Minibinder variants against a Listeria DUF2577 domain-containing protein

Target, the DUF2577 domain-containing protein from Listeria: MRYEDINPAFDPLFENITTEQLHVIGVYAPETKVYISLNDGRRSSVTTDIGGLFEYDFETLNVGDVIKFSVKNGTTYDVFLEEKIRE

Starting binder: SKRATVNAIKKLVASKEGLRFLAKNIKKFSRVAKNLFSSMSKREMENLKNEVKVPFKEAYQRAKKAGDKELIQITKDVFRAFLATFEKQLALH

The two are predicted to dock like this:
């Protein structure tokens, strides 16, 4: 179950990301490179499959951490989801 | 009918036995999804995708809570087939 303040129509994620649930699974456009950063640090990347599914694992997260998911647009990165770790 | 087919898909996704059935018959499932989408407008297709993704996400969450690694993978595979079929039909609209 996702947090109540999240609009499910625009929600890429399958489940909340928490300090005890470090696995990301989500949906975006198919065959697209998704960039993932923690607290505006170095970006990691994963590529969505033919259905748009992507997965990523964090090693450690703390309450208050900010995760940004983005796609590259020329020389910039367009954030399509910002997830703050609440628990 | 379209609605009956959609309701049947949602019912199958709601149980582990139904998900296993869909996974075993994944090409037939993709063909059923293709036929649904091809009879719909772009707006109807998007509404159907959003409607059906909810039980798939719930199925994933149940499998994850149970620690059922096989069912987790099956749920992802079936959902991927549905989403890939949606994307192919969207490109034709």
């Amino acid at each position: 179950m996702r947090y109540e303040d999240i609009n499910p129509a625009f929600d890429p994620l399958f489940e909340n990301i928490t300090t005890e649930q470090l696995h990301v699974i989500g949906v975006y456009a198919p065959e697209t490179k998704v960039y993932i950063s923690l607290n505006d640090g170095r970006r990691s990347s994963v590529t969505t499959d033919i259905g748009g599914l992507f997965e990523y694992d964090f090693e450690t997260l703390n309450v208050g951490d900010v995760i940004k998911f983005s796609v590259k647009n020329g020389t910039t990165y367009d954030v399509f989801l910002e997830e703050k770790i609440r628990e | 009918s379209k609605r009956a087919t959609v309701n049947a898909i949602k019912k199958l996704v709601a149980s582990k036995e139904g998900l296993r059935f869909l996974a075993k018959n994944i090409k037939k499932f993709s063909r059923v999804a293709k036929n649904l989408f091809s009879s719909m407008s772009k707006r109807e297709m998007e509404n159907l995708k959003n409607e059906v993704k909810v039980p798939f996400k719930e199925a994933y969450q149940r499998a994850k809570k149970a620690g059922d690694k096989e069912l987790i993978q099956i749920t992802k595979d079936v959902f991927r087939a549905f989403l890939a079929t949606f994307e192919k039909q969207l490109a034709l609209h």

All structures and binding effects described here were computed rather than measured, so however plausible, they remain predictions.

Design 1. Leu83Phe/Ala84Leu changed neighbouring residues in binder helix 5. Leu83 had rested against target Val27, Gly51 and Leu53, and Ala84 against target Ile50. Versus the starting binder, the pair was predicted to bind worse. Leu84 still met Ile50, but Phe83 only grazed Gly51, and binder Arg80 lost target Leu53. The aromatic ring may have fitted poorly where leucine had sat, although the two mutations were not separated.

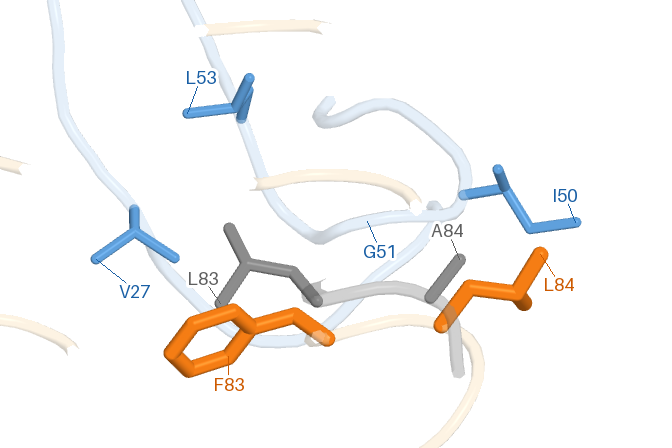
Leu83Phe/Ala84Leu, with old side chains in gray, new ones in orange, and target Val27, Ile50, Gly51 and Leu53 in blue. Here and below, any dashes link polar atoms that lie close in one sampled model; some don't hold up in repeat predictions, and the text doesn't count them.

Design 2. Gln61Phe/Lys64Tyr placed aromatic residues in binder helix 4. Gln61 had hydrogen-bonded to the backbone of target Met1 and Phe14, while Lys64 had formed a salt bridge with target Glu15 and a hydrogen bond to Gln21. When introduced into the starting binder, the mutations greatly impaired predicted binding. The complex could not be modelled reliably. Loss of the polar pairings was a plausible cause, since phenylalanine has no hydrogen-bonding amide and tyrosine no positive charge.

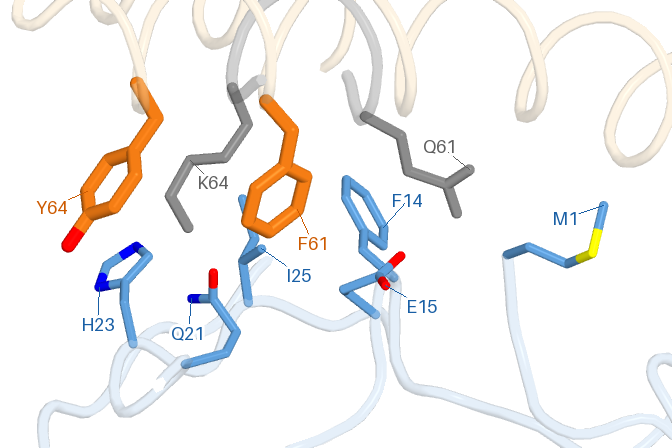
Gln61Phe/Lys64Tyr with target Met1, Phe14, Glu15 and Gln21.

Design 3. Leu48Val/Lys64Arg altered two positions in helix 4. Leu48 had made no consistent contact with the target, and Lys64 had paired with target Glu15 and Gln21. In a word, the prediction against the starting binder was "better", and both mutations were carried forward. Arg64 kept the same salt bridge and hydrogen bond, and Val48 also lacked a steady partner, so the contacts did not explain the gain.

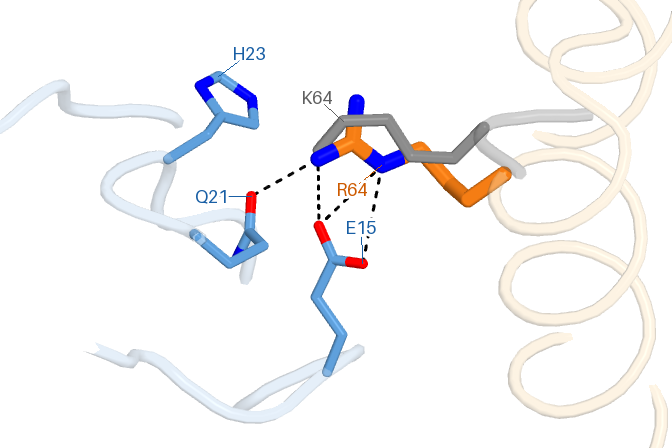
Lys64Arg beside target Glu15, Gln21 and His23.

Design 4. Phe79Leu replaced a helix 5 ring that had leaned on target Phe14. Versus the best design so far, it was predicted to bind better, and it was kept. Leu79 met the same Phe14. A smaller, branched side chain may have fitted more comfortably against the target's ring while preserving the hydrophobic contact.

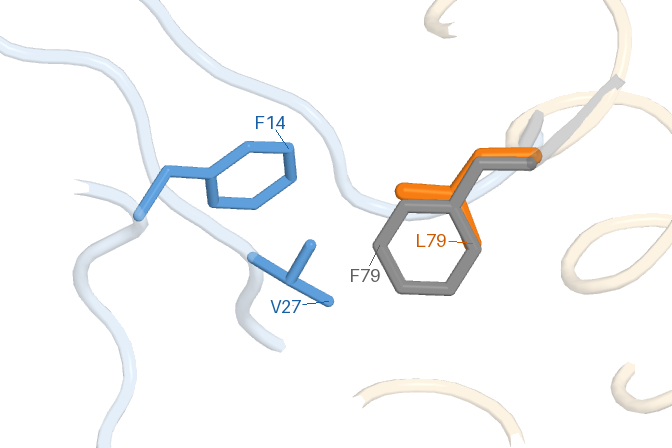
Phe79Leu with target Phe14 and Val27.

Design 5. Tyr60His/Arg80Val involved helices 4 and 5. Tyr60 had covered target Phe14 and Ile25, and Arg80 had lain along target Asp49, Ile50 and Leu53, with a salt bridge to Asp49. Introduced together, the mutations severely weakened modelled binding. His60 kept Ile25 and hydrogen-bonded to target Glu15 but left Phe14, while Val80 lost Ile50 and the salt bridge. Binder Val54 also came away from target Pro8 and Ala9. Reduced hydrophobic cover, the missing charge pair or both could have been responsible.

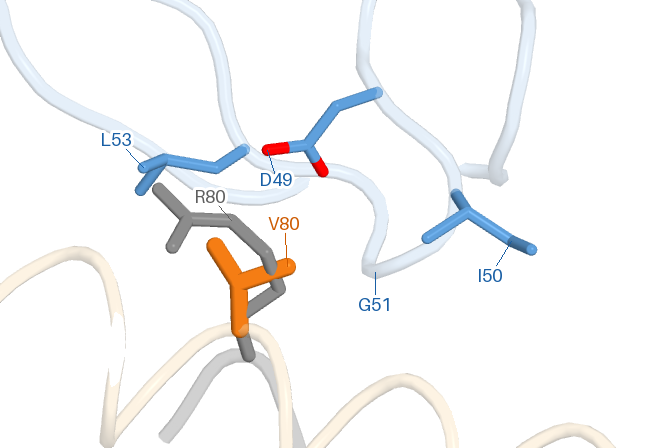
Arg80Val with target Asp49, Ile50, Gly51 and Leu53.

Design 6. Lys76Asn shortened a helix 5 residue that had touched target Ile25 and formed a salt bridge with target Glu55. In brief, the computed outcome was far worse. No dependable bound arrangement emerged. Lysine probably suited this site because its long aliphatic stem could cover Ile25 while its amine reached the acid, whereas asparagine is short and neutral.

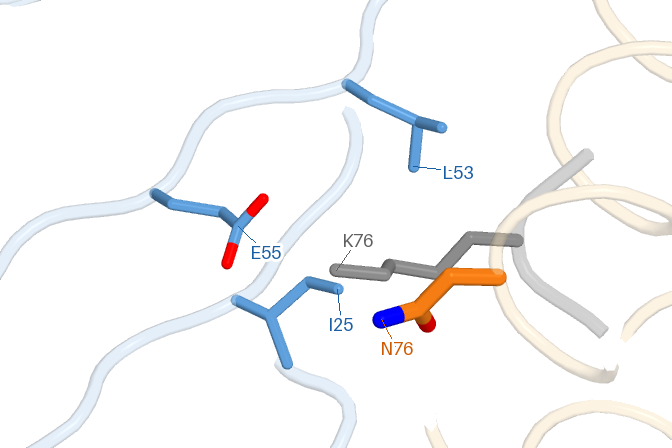
Lys76Asn near target Ile25, Leu53 and Glu55.

Design 7. Ala84Val enlarged the helix 5 side chain facing target Ile50. Compared with the best design so far, it was predicted to bind about equally well, and Ala84 stayed. Val84 still touched Ile50, but binder Arg80 no longer did. The added bulk may simply have traded one contact for another.

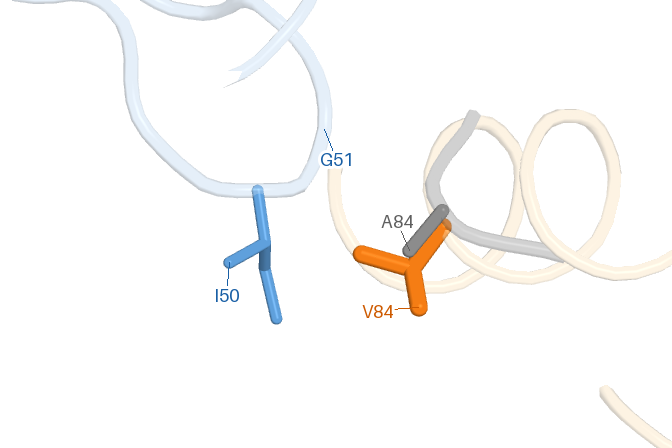
Ala84Val beside target Ile50 and Gly51.

Design 8. Leu83Ser put a small polar residue in helix 5, where leucine had contacted target Val27 and Gly51. In this binder, the mutation sharply impaired predicted binding. Ser83 retained Gly51 but fell short of Val27, suggesting that burial of that hydrophobic strand residue mattered.

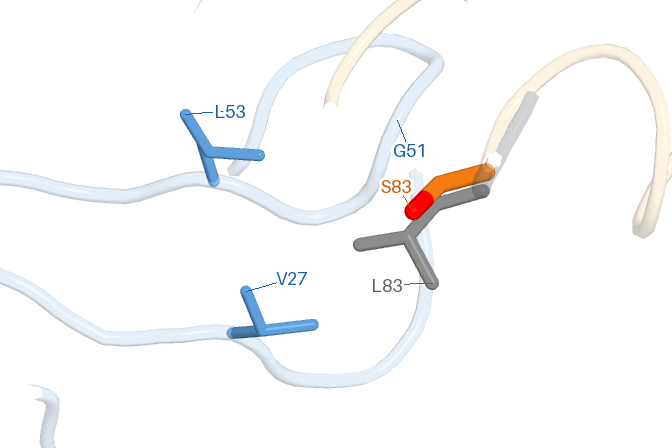
Leu83Ser with target Val27, Gly51 and Leu53.

Design 9. Leu79Gly removed the helix 5 side chain lying against target Phe14. Put simply, the prediction was much worse. Gly79 had no lasting contact with the target. The mutation probably left a gap beside Phe14, and glycine's flexibility may also have destabilized the helix.

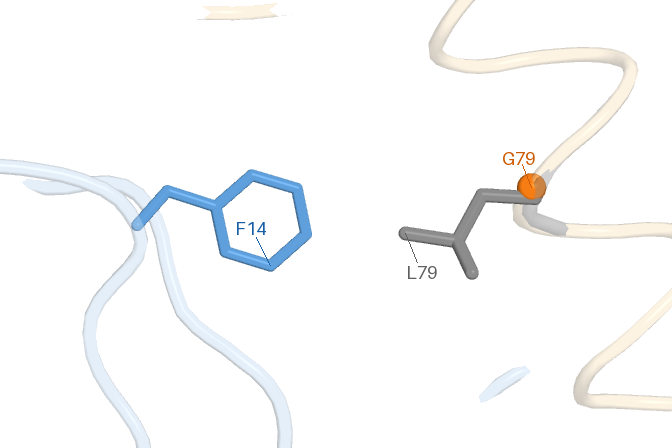
Leu79Gly next to target Phe14.

Design 10. Lys57Gln changed a helix 4 residue that had hydrogen-bonded to the backbone of target Pro8, Asp11 and Leu13 and rested on Phe14. Versus the best design so far, it was expected to bind worse. Gln57 kept all of these but the Pro8 bond, and binder Lys53 picked up backbone bonds to Pro8 and Asp11. A long, charged side chain at position 57 likely suited the loop's carbonyl oxygens better than a neutral amide, even with that help.

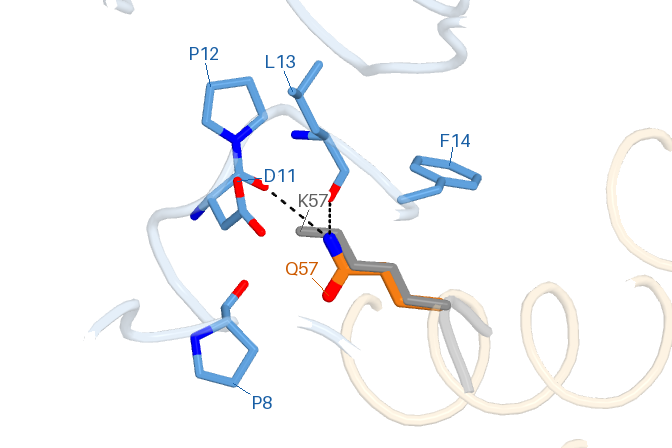
Lys57Gln with target Pro8, Asp11, Leu13 and Phe14.

Design 11. Leu83Gln offered a polar residue of similar size in place of the leucine touching target Val27 and Gly51. Once introduced, it greatly reduced computed binding. Gln83 met only Gly51. Farther away, binder Val54 lost target Pro8 and Ala9, and binder Lys57 lost its Pro8 bond. Taken with the serine variant, this suggested that the site needed hydrophobic character as well as reach.

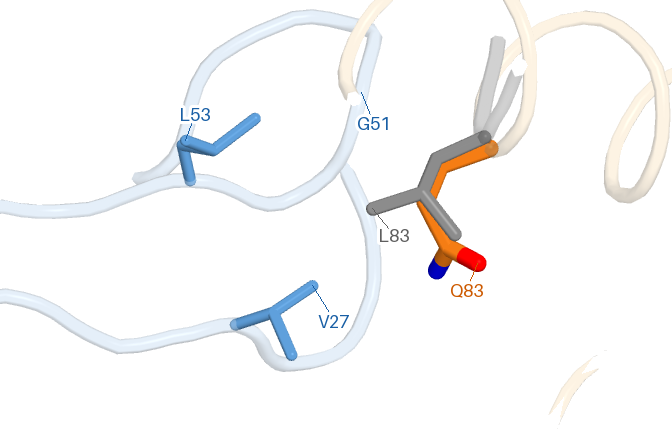
Leu83Gln beside target Val27, Gly51 and Leu53.

Design 12. Gln61Thr/Arg80Asp shortened one side chain and reversed the charge of another. Gln61 had touched target Met1 and bonded to the backbone of Met1 and Phe14. Arg80 had formed a salt bridge with target Asp49 and contacted Ile50 and Leu53. In short, the predicted result was far worse. The binder could not be placed on the target with confidence. Repulsion between Asp80 and target Asp49 was a likely contributor, though the effect of Thr61 could not be separated.

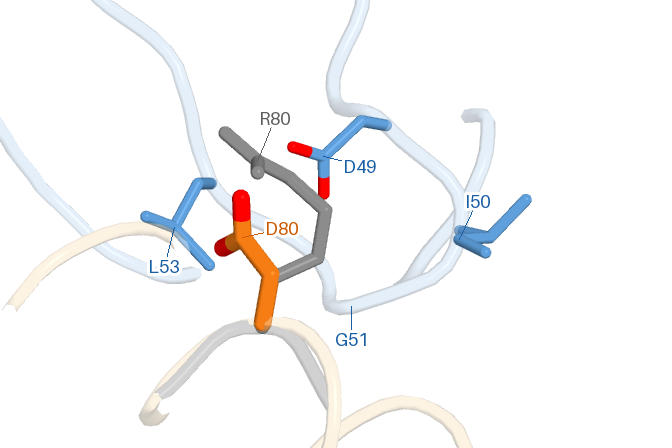
Arg80Asp, laid onto the earlier design's pose, with target Asp49, Ile50 and Leu53.

Design 13. Arg64Lys restored the starting residue where arginine had paired with target Glu15 and Gln21. Against the best design so far, it was modelled to bind about as well, and Arg64 was retained. Lys64 made the same interactions, so either long cation seemed adequate. This hinted that Leu48Val had contributed in design 3, although that mutation was never tried alone.

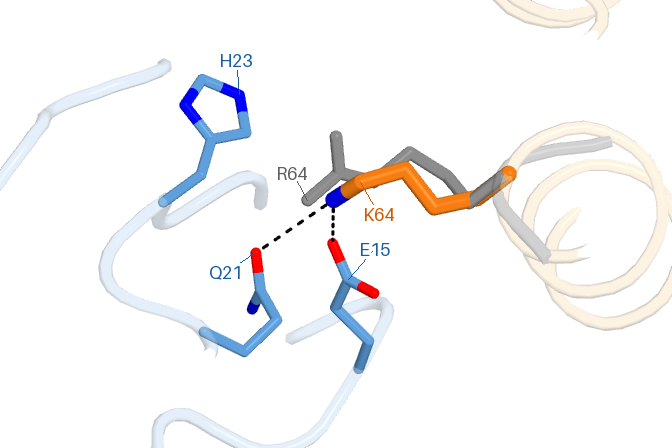
Arg64Lys with target Glu15, Gln21 and His23.

Design 14. Glu87Gly removed a helix 5 side chain that had rested on target Pro30. When introduced into this binder, it strongly impaired predicted binding. Gly87 held no steady contact, and a new one between binder Lys53 and target Val27 did not compensate. Uncovering Pro30 and loosening the helix were both plausible causes.

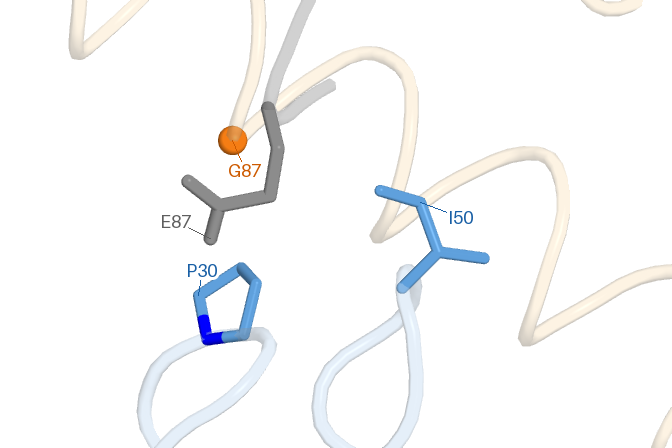
Glu87Gly near target Pro30 and Ile50.

Design 15. Arg64Thr put a short, neutral residue at the helix 4 position that had engaged target Glu15 and Gln21. In a word, the prediction was "worse". Thr64 hydrogen-bonded to Glu15, but the salt bridge and the Gln21 bond were gone, and binder Arg80 lost target Ile50. The charge and length shared by lysine and arginine appeared to be the useful features.

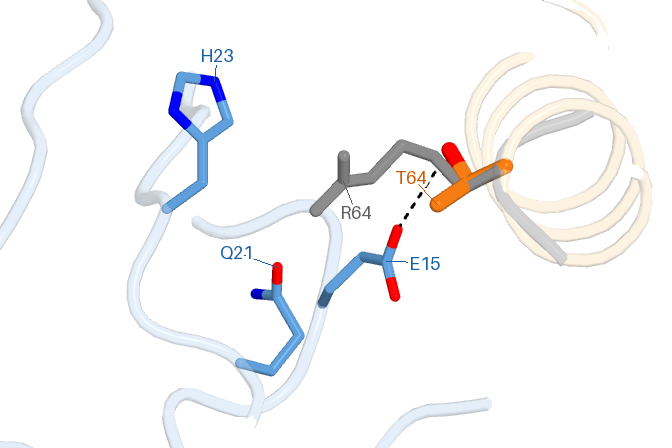
Arg64Thr beside target Glu15, Gln21 and His23.

Design 16. Asn50Val/Glu87Asn changed Asn50 in helix 4, which had only brushed target Ala9 and Phe10, and Glu87, which had contacted target Pro30. Versus the best design so far, the pair was predicted to bind about equally well and was not kept. Val50 settled against Ala9, while Asn87 retained Pro30 and bonded to the backbone of target Ile50. However, binder Val54 lost target Pro8 and Ala9, and binder Lys57 its Pro8 bond. Gains and losses may have cancelled, and a negative charge at position 87 seemed dispensable.

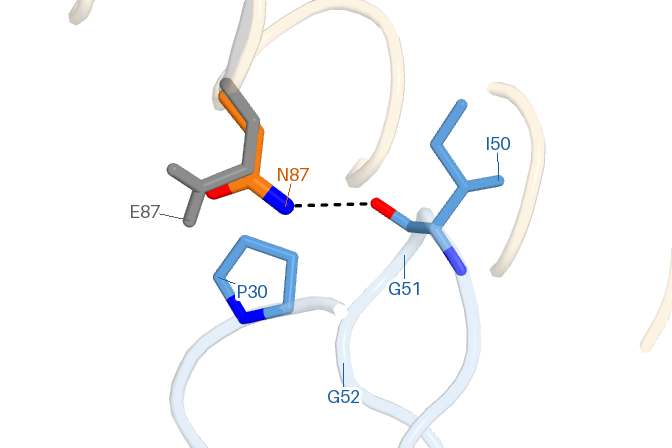
Glu87Asn with target Pro30, Ile50, Gly51 and Gly52.

Design 17. Glu87Trp placed a large aromatic residue where glutamate had met target Pro30. Introduced alone, it improved predicted binding and was carried forward. Trp87 spread over target Ala29, Pro30 and Gly51 and hydrogen-bonded to the Gly51 backbone. The indole probably suited these loops because its flat face could cover small residues while its NH reached a backbone carbonyl.

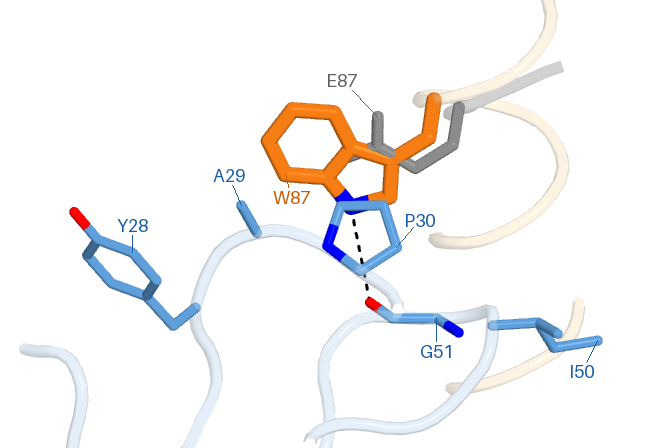
Glu87Trp with target Ala29, Pro30, Ile50 and Gly51.

Design 18. Asn50Ala/Gln61Arg altered helix 4, where Asn50 now rested on target Ala9, and Gln61 touched target Met1 and bonded to the backbone of Met1 and Phe14. Summed up in a word, the computed effect was neutral, and neither mutation was kept. Ala50 had no steady partner, and binder Val54 and Lys57 again lost their contacts around target Pro8. Arg61 left Met1 but kept the Phe14 bond and lay against target Glu15, where its positive charge may have offset the losses.

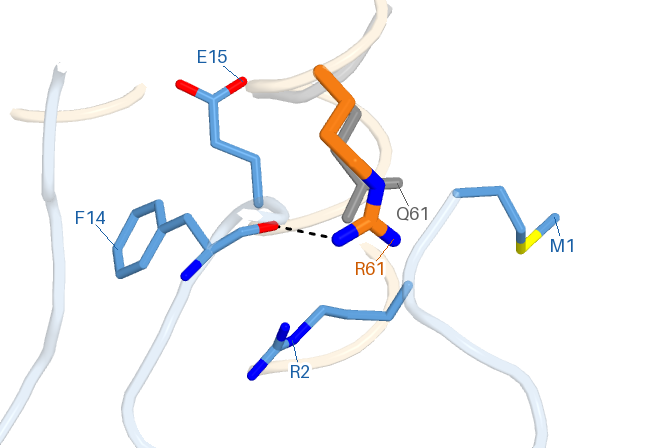
Gln61Arg with target Met1, Arg2, Phe14 and Glu15.

Design 19. Lys53Asn/Ala84Asp changed Lys53 in helix 4, which had skimmed target Ala9, Asp11 and Val27, and Ala84, which had faced target Ile50. Relative to the best design so far, the pair was expected to bind about as well and was not adopted. Asn53 made no consistent contact, Asp84 still touched Ile50, and binder Lys57 lost its bond to the backbone of target Leu13. Both mutated positions appeared tolerant, perhaps because they were partly exposed to solvent.

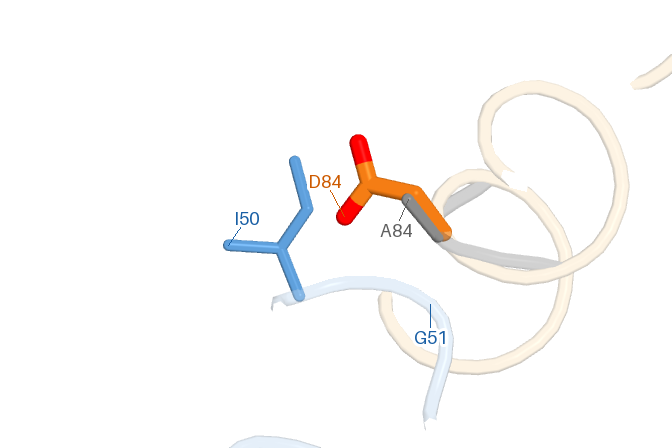
Ala84Asp beside target Ile50 and Gly51.

The best design overall was design 17, which carried Leu48Val/Lys64Arg/Phe79Leu/Glu87Trp. It was predicted to bind far better than the starting binder, and its interface was modelled with confidence.

Final binder: SKRATVNAIKKLVASKEGLRFLAKNIKKFSRVAKNLFSSMSKREMENVKNEVKVPFKEAYQRARKAGDKELIQITKDVLRAFLATFWKQLALH

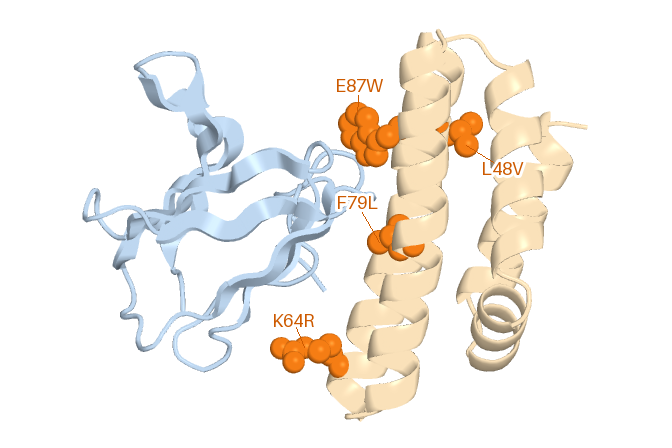
The whole final complex, with the target in pale blue, the binder in pale orange and side chains that differ from the start as orange spheres.

For this target, the predictions favored a closely fitted hydrophobic centre on binder helices 4 and 5. This meant leucine at position 79 against target Phe14, leucine at 83 against target Val27 and Gly51, and tryptophan at 87 across target Ala29, Pro30 and Gly51. Around these they favored long, positive side chains: Lys57 for the target backbone at Pro8, Asp11 and Leu13, arginine or lysine at 64 for target Glu15, and Lys76 for target Glu55. Binder Tyr60 on target Phe14 and Ile25, and binder Arg80 on target Asp49, also looked worth keeping, although each was changed only alongside another mutation. Binder positions 50, 53 and 84 were more forgiving, and position 61 reached the target's Phe14 backbone with either glutamine or arginine. The predictions disfavored glycine at 79 or 87, polar residues and possibly phenylalanine at 83, shorter neutral residues in place of the cations at 57, 64 and 76, and aromatic residues at 61 and 64 together.